Notebook: swaps in a two-helix minibinder against FlgN

The target is the flagellar protein FlgN from Neobacillus thermocopriae, possibly one domain of it. Poses and binding outcomes here all come from structure prediction; nothing has been measured at the bench.

Target sequence: MGSVKLIIRVMETLLEAHKKLLDVAKEERLALVNGDMSAIHSILYRVNSCTDEIQQLEEERKRLIAEYLKENGHAGSAITVEEILDFLVDEEAKTNLNLIASQLRDVINEIRVINDNNQQLIQSSISYIQYSIGMFVSKEPSIGYGPMKTNRFTSLLDAKI

Starting binder: MKKKLKKLKNLLYPLMPELKKLIKKIEKEEKEAEDDDDDDEEKEVLKEVKKELKRMLDFVAALYARQSR

Backbone model:
């Protein structure tokens, strides 16, 4: 029916919005690996844009589902796609909506995995920076380092960030 | 997830003043090398170290800004 088509359309748009967010997360991974500070700044704006879009679409999805359930005599707190599947009579619409929901869950899971990886990369960068700072703090005018005065910086100068 | 992001911010925030302190130390050493009439090799190494510390500071600041949203 017409309201089911609107729910399918908003779910398709949600899927595409999450695919955009996944692309941004992948670009963040590359920026972290390469130490690309300009890219990291750009990613902040893009994440905000994607998450704002997703939030608006989720509000629209919830509204459309509530309207569908109300029209079909099921007022209440149910707001998920899974909850309306039991009420759908149109098998083609039910199959289509199940497919989109499955694809969306897969993309969301991919986003979670790469975000976890990105956080590990950030922690590694922090550990490297803490180690580098520790080298400077613990460097003493110590024995054996006279001719190696400039060598105390070798690890820092060879490091990639 | 949100708890993990706050932990990262807490780790990043104090690194910025520590890096700034190190940069000031290198700047002081750089000035002392000029006064001692030391060879150009030492001055060039200190210049490169300062450059890398500044890049590291910029990197930490960018990461902190990303986590702060």
């Amino acid at each position: 029916m017409g309201s089911v088509k609107l729910i399918i359309r908003v779910m398709e748009t949600l899927l595409e919005a999450h695919k955009k967010l996944l692309d941004v997360a992948k670009e963040e991974r590359l920026a972290l690996v390469n130490g690309d500070m300009s890219a990291i700044h750009s990613i902040l704006y893009r994440v905000n844009s994607c998450t704002d879009e997703i939030q608006q679409l989720e509000e629209e999805r919830k509204r459309l589902i509530a309207e569908y359930l109300k029209e079909n005599g099921h007022a209440g707190s149910a707001i998920t796609v899974e909850e309306i599947l039991d009420f759908l009579v149109d098998e083609e619409a039910k199959t289509n909506l199940n497919l989109i929901a499955s694809q969306l869950r897969d993309v969301i899971n991919e986003i979670r995995v790469i975000n976890d990886n990105n956080q590990q990369l950030i922690q590694s960068s922090i550990s490297y920076i803490q180690y580098s700072i520790g080298m400077f703090v613990s460097k003493e005018p110590s024995i054996g380092y006279g001719p190696m005065k400039t060598n105390r910086f070798t690890s820092l100068l060879d490091a990639k960030i | 997830m949100k708890k993990k992001l706050k932990k990262l911010k807490n780790l990043l925030y104090p690194l910025m003043p520590e890096l700034k302190k190190l940069i000031k130390k290198i700047e002081k050493e750089e000035k002392e090398a000029e006064d001692d009439d030391d060879d150009d090799e030492e001055k060039e190494v200190l210049k490169e170290v300062k450059k890398e510390l500044k890049r590291m500071l910029d990197f930490v600041a960018a990461l902190y800004a990303r986590q702060s949203r």

The starting binder is a 69-residue minibinder with two helices. In the model, helix 1 lays a row of leucines (L8, L11, L12, L15, L19, L22) along the target helix running from Q119 to F136. Helix 2 places V45, L46, V49 and L53 around the target's F153, and F59 against M37 and I40. Charged pairs sit around this greasy core: binder E29 with target R152, E42 with K149, and R66 with E28. This is the first parent sequence.

1. Trial 1 makes two swaps, L5->Q + V60->M. L5, early in helix 1, only grazes the target's Q119, while V60 on helix 2 rests against I129. If L5->Q + V60->M were made, binding of this binder to the target would probably be badly compromised, so the parent sequence stands. The model gives no reliable placement for either new side chain. Methionine is longer than valine and may not suit the space by I129, but the pair doesn't show which swap does the harm.

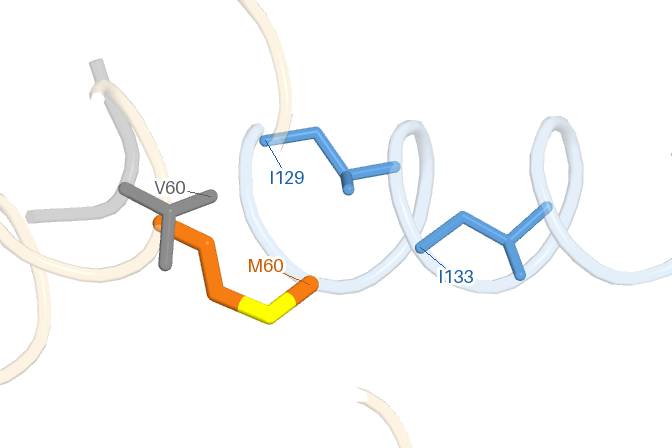
Close-up of V60->M, with the old side chain gray, the new one orange, and the target's I129 and I133 blue. Throughout, dashed lines are the polar contacts of just the one model drawn; some don't hold up in repeat predictions, and the text doesn't count them.

2. Trial 2 pairs L15->I + E48->W. L15, midway along helix 1, contacts the target's I129 and Q130; E48 on helix 2 has only a marginal contact with L157. On the matter of L15->I + E48->W, binding is predicted to suffer heavily, and neither swap is kept. No trustworthy contacts emerge for I15 or W48. Tryptophan is far bulkier than glutamate and isoleucine branches differently from leucine, so either could be at fault.

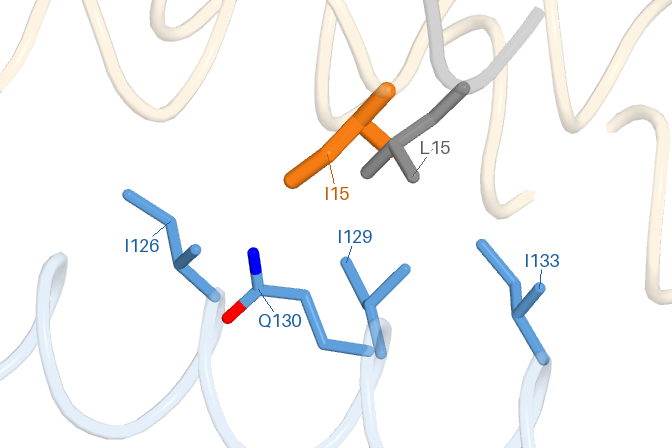
Close-up of L15->I beside the target's I126, I129, Q130 and I133.

3. Trial 3 is a single swap, L15->M, at the same leucine facing I129 and Q130. With L15->M in place, predicted binding falls, and the parent sequence keeps L15. The position of M15 can't be read with confidence. Methionine is also hydrophobic, so greasiness alone doesn't seem to be enough here; side-chain shape probably matters too.

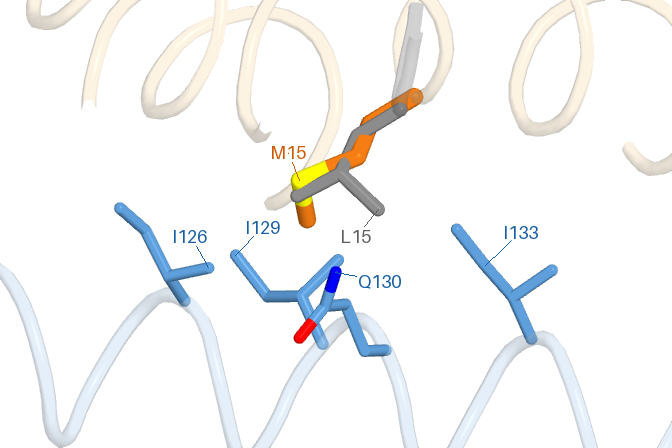
Close-up of L15->M beside the target's I126, I129, Q130 and I133.

4. Trial 4 is E48->K, which reverses the charge at the helix 2 position that lightly meets L157. If E48->K were made, binding would probably be about untouched, and the swap is not carried forward. K48 keeps the same light contact with L157. Elsewhere, the binder's R69 gains hydrogen bonds to the backbone of N48 and to T51, plus a salt bridge with D52, yet the prediction stays level. Position 48 probably matters little because it touches so little.

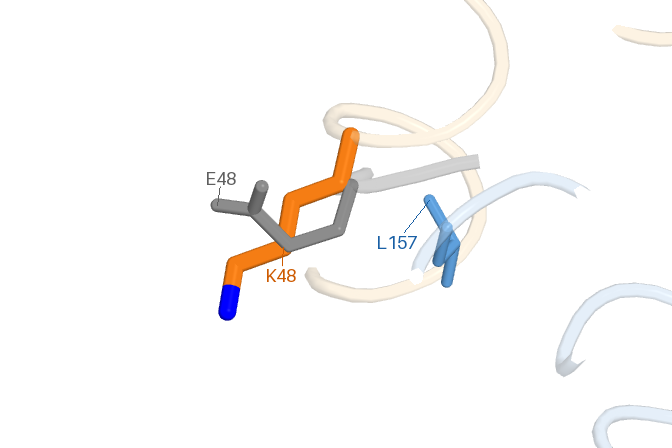
Close-up of E48->K beside the target's L157.

5. Trial 5 joins M1->L + V60->H. M1, at the loose start of the chain, skims R112, D116 and Q119; V60 again lies against I129. On the matter of M1->L + V60->H, binding is predicted to suffer severely, and the parent sequence is unchanged. Neither replacement has a dependable pose. Histidine is more polar than valine, a likely poor match for I129, though the M1 swap can't be cleared of blame.

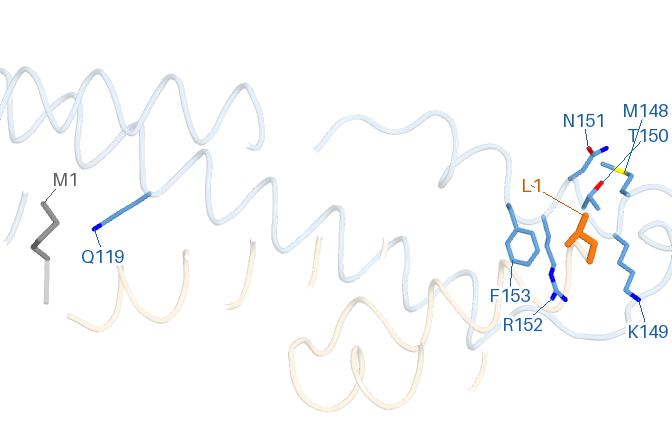
Close-up of M1->L, the variant laid onto the earlier design's pose, with the target's Q119 and M148 to F153 drawn.

6. Trial 6 returns to the leucine over I129 and Q130 with L15->N. With L15->N in place, predicted binding falls steeply, and L15 stays. No clear contacts can be assigned to N15. Asparagine is shorter and polar, so it probably gives up the hydrophobic contact that leucine makes with I129.

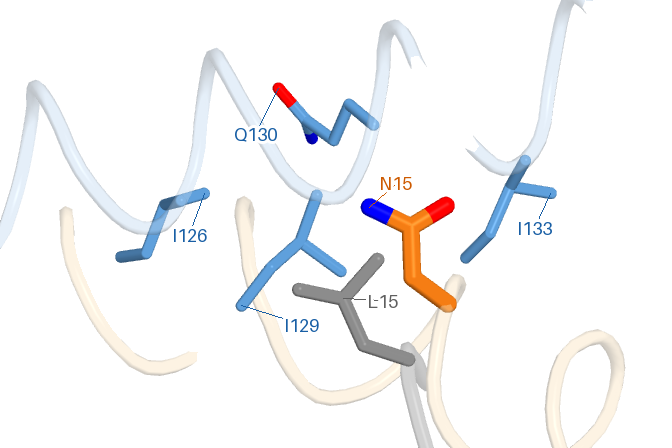
Close-up of L15->N, the variant laid onto the earlier design's pose, beside the target's I126, I129, Q130 and I133.

7. Trial 7 is E18->L, on helix 1, where the glutamate's side chain lies along I133. If E18->L were made, binding would probably be compromised, so the glutamate remains. The model doesn't place L18 clearly. Leucine ought to like an isoleucine neighbor, so the contacts don't explain this result.

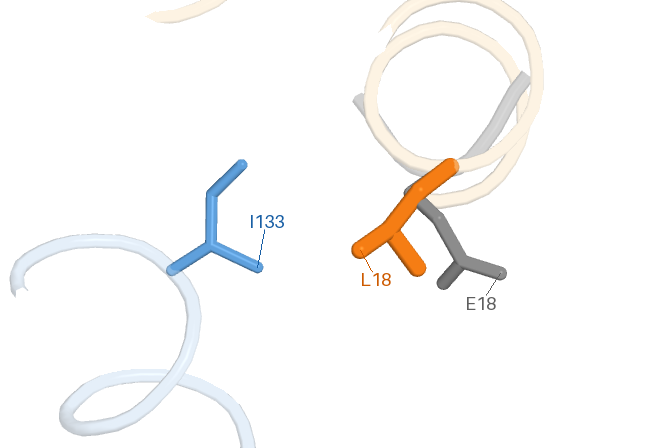
Close-up of E18->L beside the target's I133.

8. Trial 8 is I26->M, near the end of helix 1, where I26 meets two of the target's aromatic residues, F136 and F153. On the matter of I26->M, binding is predicted to suffer, and the parent sequence keeps isoleucine. M26 holds on to F153 but loses F136, and a new hydrogen bond from R69 to T51 doesn't make up for it. The lost hydrophobic contact is the likely reason.

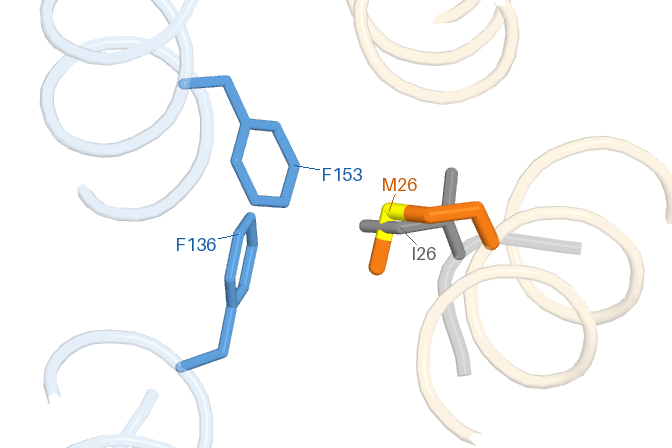
Close-up of I26->M beside the target's F136 and F153.

9. Trial 9 combines K4->N + L12->V. K4 has a faint contact with Q119, and L12 sits against I126, both from helix 1. With K4->N + L12->V in place, predicted binding falls sharply, and both original residues stay. Neither N4 nor V12 settles into a readable position. Valine is smaller than leucine and may fill the space by I126 less well, but the loss of K4's charge is mixed into the same result.

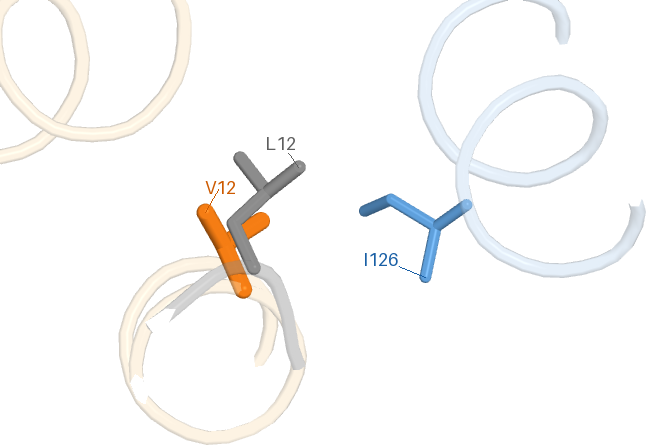
Close-up of L12->V beside the target's I126.

10. Trial 10 is L19->V, on helix 1, where L19 touches both I129 and I133. If L19->V were made, binding would probably be severely compromised, and the parent sequence doesn't change. V19 has no pose worth interpreting. The shorter valine probably can't cover what leucine covers between the two isoleucines.

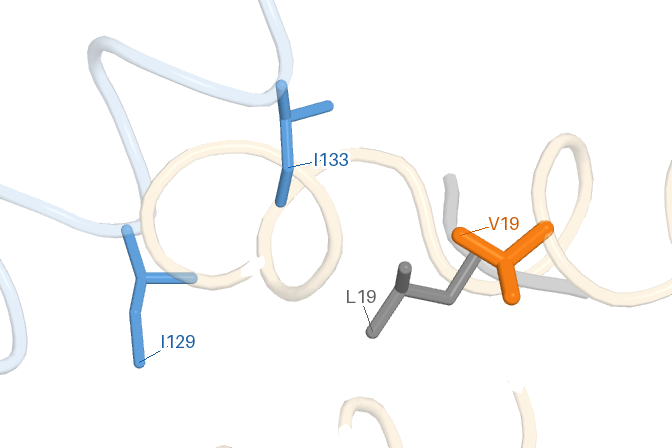
Close-up of L19->V beside the target's I129 and I133.

11. Trial 11 is L11->Q, on helix 1, where L11 leans on I126. On the matter of L11->Q, binding is predicted to improve, and Q11 becomes part of the parent sequence. Q11 still rests against I126, with no new contact recorded, so the contacts don't account for the gain. One possibility is that a polar side chain suits this spot, which has glutamines nearby on the target.

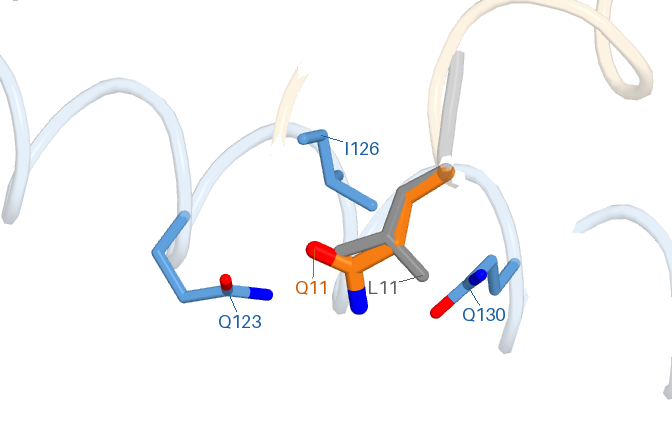
Close-up of L11->Q beside the target's Q123, I126 and Q130.

12. Trial 12 adds L8->Q to the Q11 parent. L8, one turn earlier on helix 1, touches Q119, I122 and Q123. With L8->Q in place, predicted binding rises again, and the parent sequence now carries Q8 and Q11. Q8 hydrogen-bonds to the backbone of Q119 and to Q123, and also touches I126. Q11 gains a hydrogen bond to Q123, and the binder's Q67 gains one to Q119, while R66 shifts from L44 to I122. Glutamine probably suits this polar stretch because it can hydrogen-bond where leucine can't.

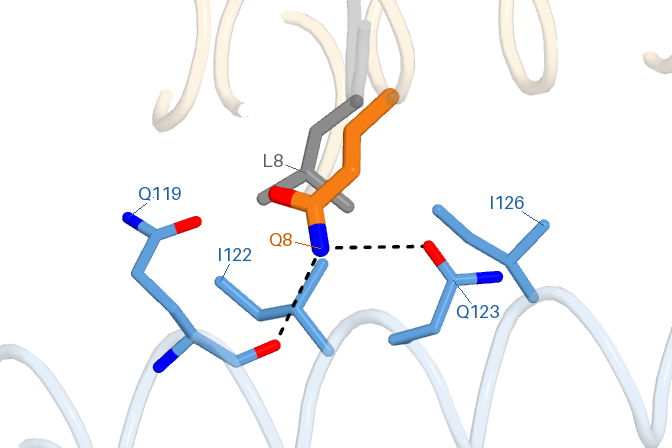
Close-up of L8->Q beside the target's Q119, I122, Q123 and I126.

13. Trial 13 is E18->A. In the current parent, E18 makes only light contact with I133 and V137. If E18->A were made, binding would probably be nearly untouched, so E18 is retained. A18 sits against I133, and the binder's E52 picks up L156. Removing the charge seems to cost little here, perhaps because E18 has no charged partner on the target.

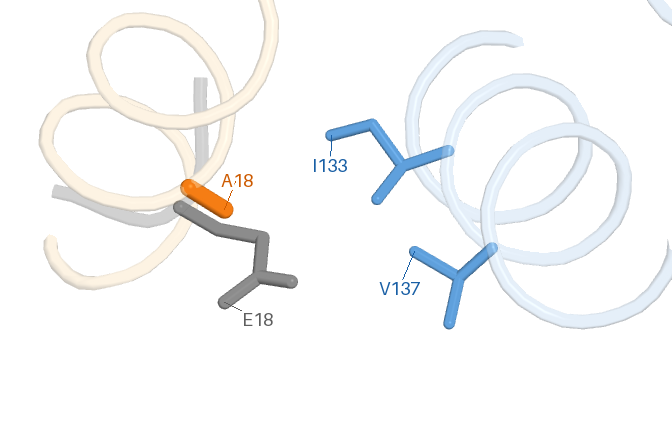
Close-up of E18->A beside the target's I133 and V137.

14. Trial 14 pairs I26->F + D58->V. I26 contacts F136 and F153; D58 on helix 2 only brushes M37. On the matter of I26->F + D58->V, binding is predicted to be about unaffected, and neither swap is adopted. F26 keeps both phenylalanine contacts, and V58 gains a fuller one with M37. Nearby, L15 gains I133 and L53 gains F136, but L53 loses L156 and M56 loses both I129 and L156. These gains and losses may roughly cancel.

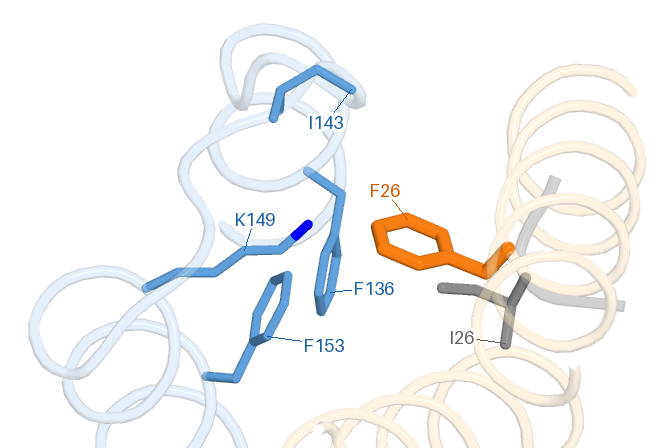
Close-up of I26->F beside the target's F136, I143, K149 and F153.

15. Trial 15 makes L5->S + V49->E. L5 barely reaches Q119, while V49 on helix 2 lies against F153 and L157. With L5->S + V49->E in place, predicted binding rises, and both swaps join the parent sequence. S5 has no steady contact. E49 forms a salt bridge with R152, hydrogen-bonds to its backbone, and touches F136, N151 and F153. V45 moves from F153 to K149 and N151, and Q8 regains I122, while L22 loses I133 and L53 loses L156. Opposite charges make E49 the likelier source of the gain, but the two swaps were never separated.

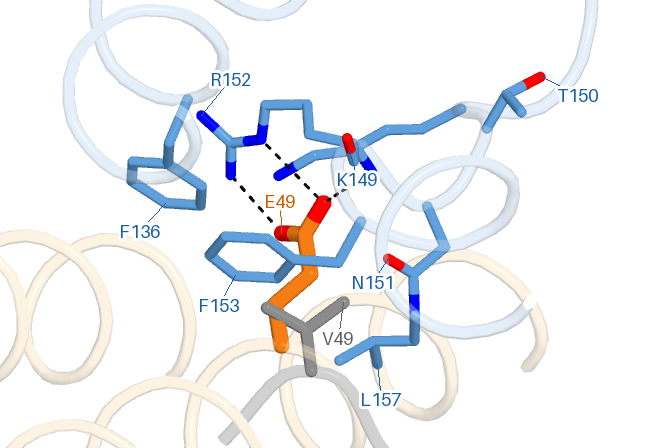
Close-up of V49->E beside the target's F136, K149, T150, N151, R152, F153 and L157.

16. Trial 16 joins L19->V + A62->T. In this parent L19 rests on I133, and A62 on helix 2 fits against M37, I40 and H41. If L19->V + A62->T were made, binding would probably be badly compromised, and the parent sequence holds. Neither V19 nor T62 has a reliable pose. L19->V did similar harm alone in an earlier parent, so it may suffice here; the effect of A62->T remains unknown.

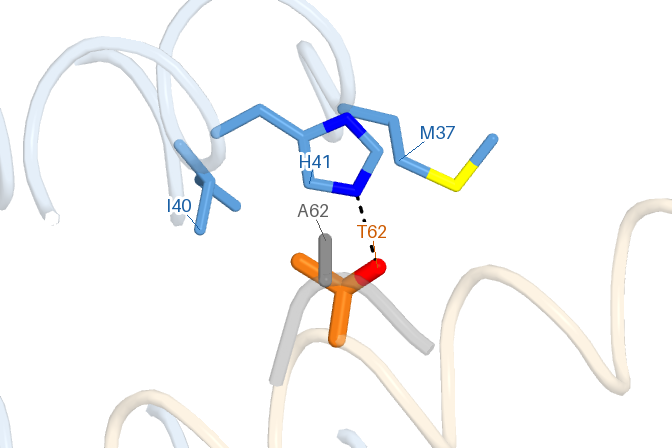
Close-up of A62->T beside the target's M37, I40 and H41.

17. Trial 17 is A65->M, on helix 2, where A65 just reaches L44. On the matter of A65->M, binding is predicted to stay about the same, and alanine is kept. M65 has the same slight contact with L44, so the longer side chain seems to add nothing useful.

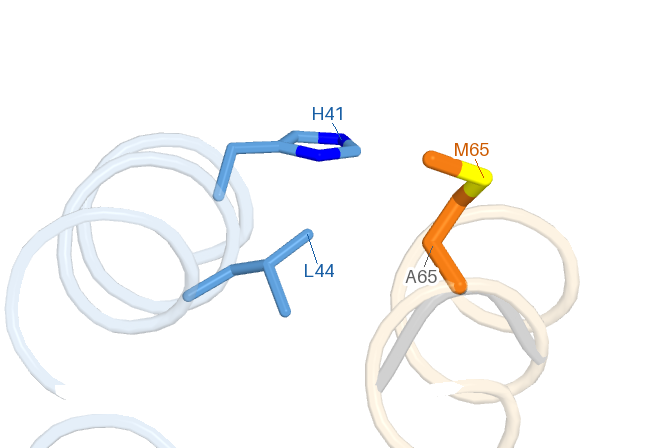
Close-up of A65->M beside the target's H41 and L44.

The best design overall is the parent sequence set in trial 15, carrying L5->S, L8->Q, L11->Q and V49->E. Its predicted binding is far better than the starting binder's.

Final binder: MKKKSKKQKNQLYPLMPELKKLIKKIEKEEKEAEDDDDDDEEKEVLKEEKKELKRMLDFVAALYARQSR

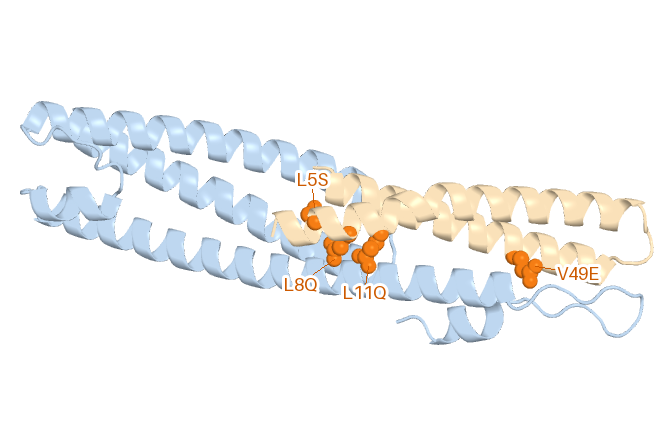
The whole final complex, target pale blue and binder pale orange, with the side chains that differ from the start as orange spheres.

What this target wants from a binder, as far as the predictions go, is a greasy core with polar contacts placed around it. On helix 1, L15 and L19 face the target's I129, Q130 and I133, and leucine is favored at both: every replacement tried there lowers predicted binding, alone or in a pair. L12, against I126, probably belongs with them, though it was only tested alongside K4->N. Position 26 needs a hydrophobic side chain that reaches F136; isoleucine does, phenylalanine seems to, and methionine fares worse.

Near Q119 and Q123, the predictions favor glutamine at positions 8 and 11 over leucine. Near R152, they favor a negative charge: E29 and E49 both pair with it in the final model, though E49's benefit was only seen together with L5->S. R66 opposite E28 and K25 opposite E140 follow the same logic of opposite charges, but neither was tested by a swap.

The predictions advise against trimming or reshaping the central leucines, and against leucine at position 18, where glutamate and alanine do about equally well. Changes at V60 deserve caution, since both pairs containing one did badly. Positions 48 and 65 barely meet the target, and the single swaps there, to lysine and methionine, change little.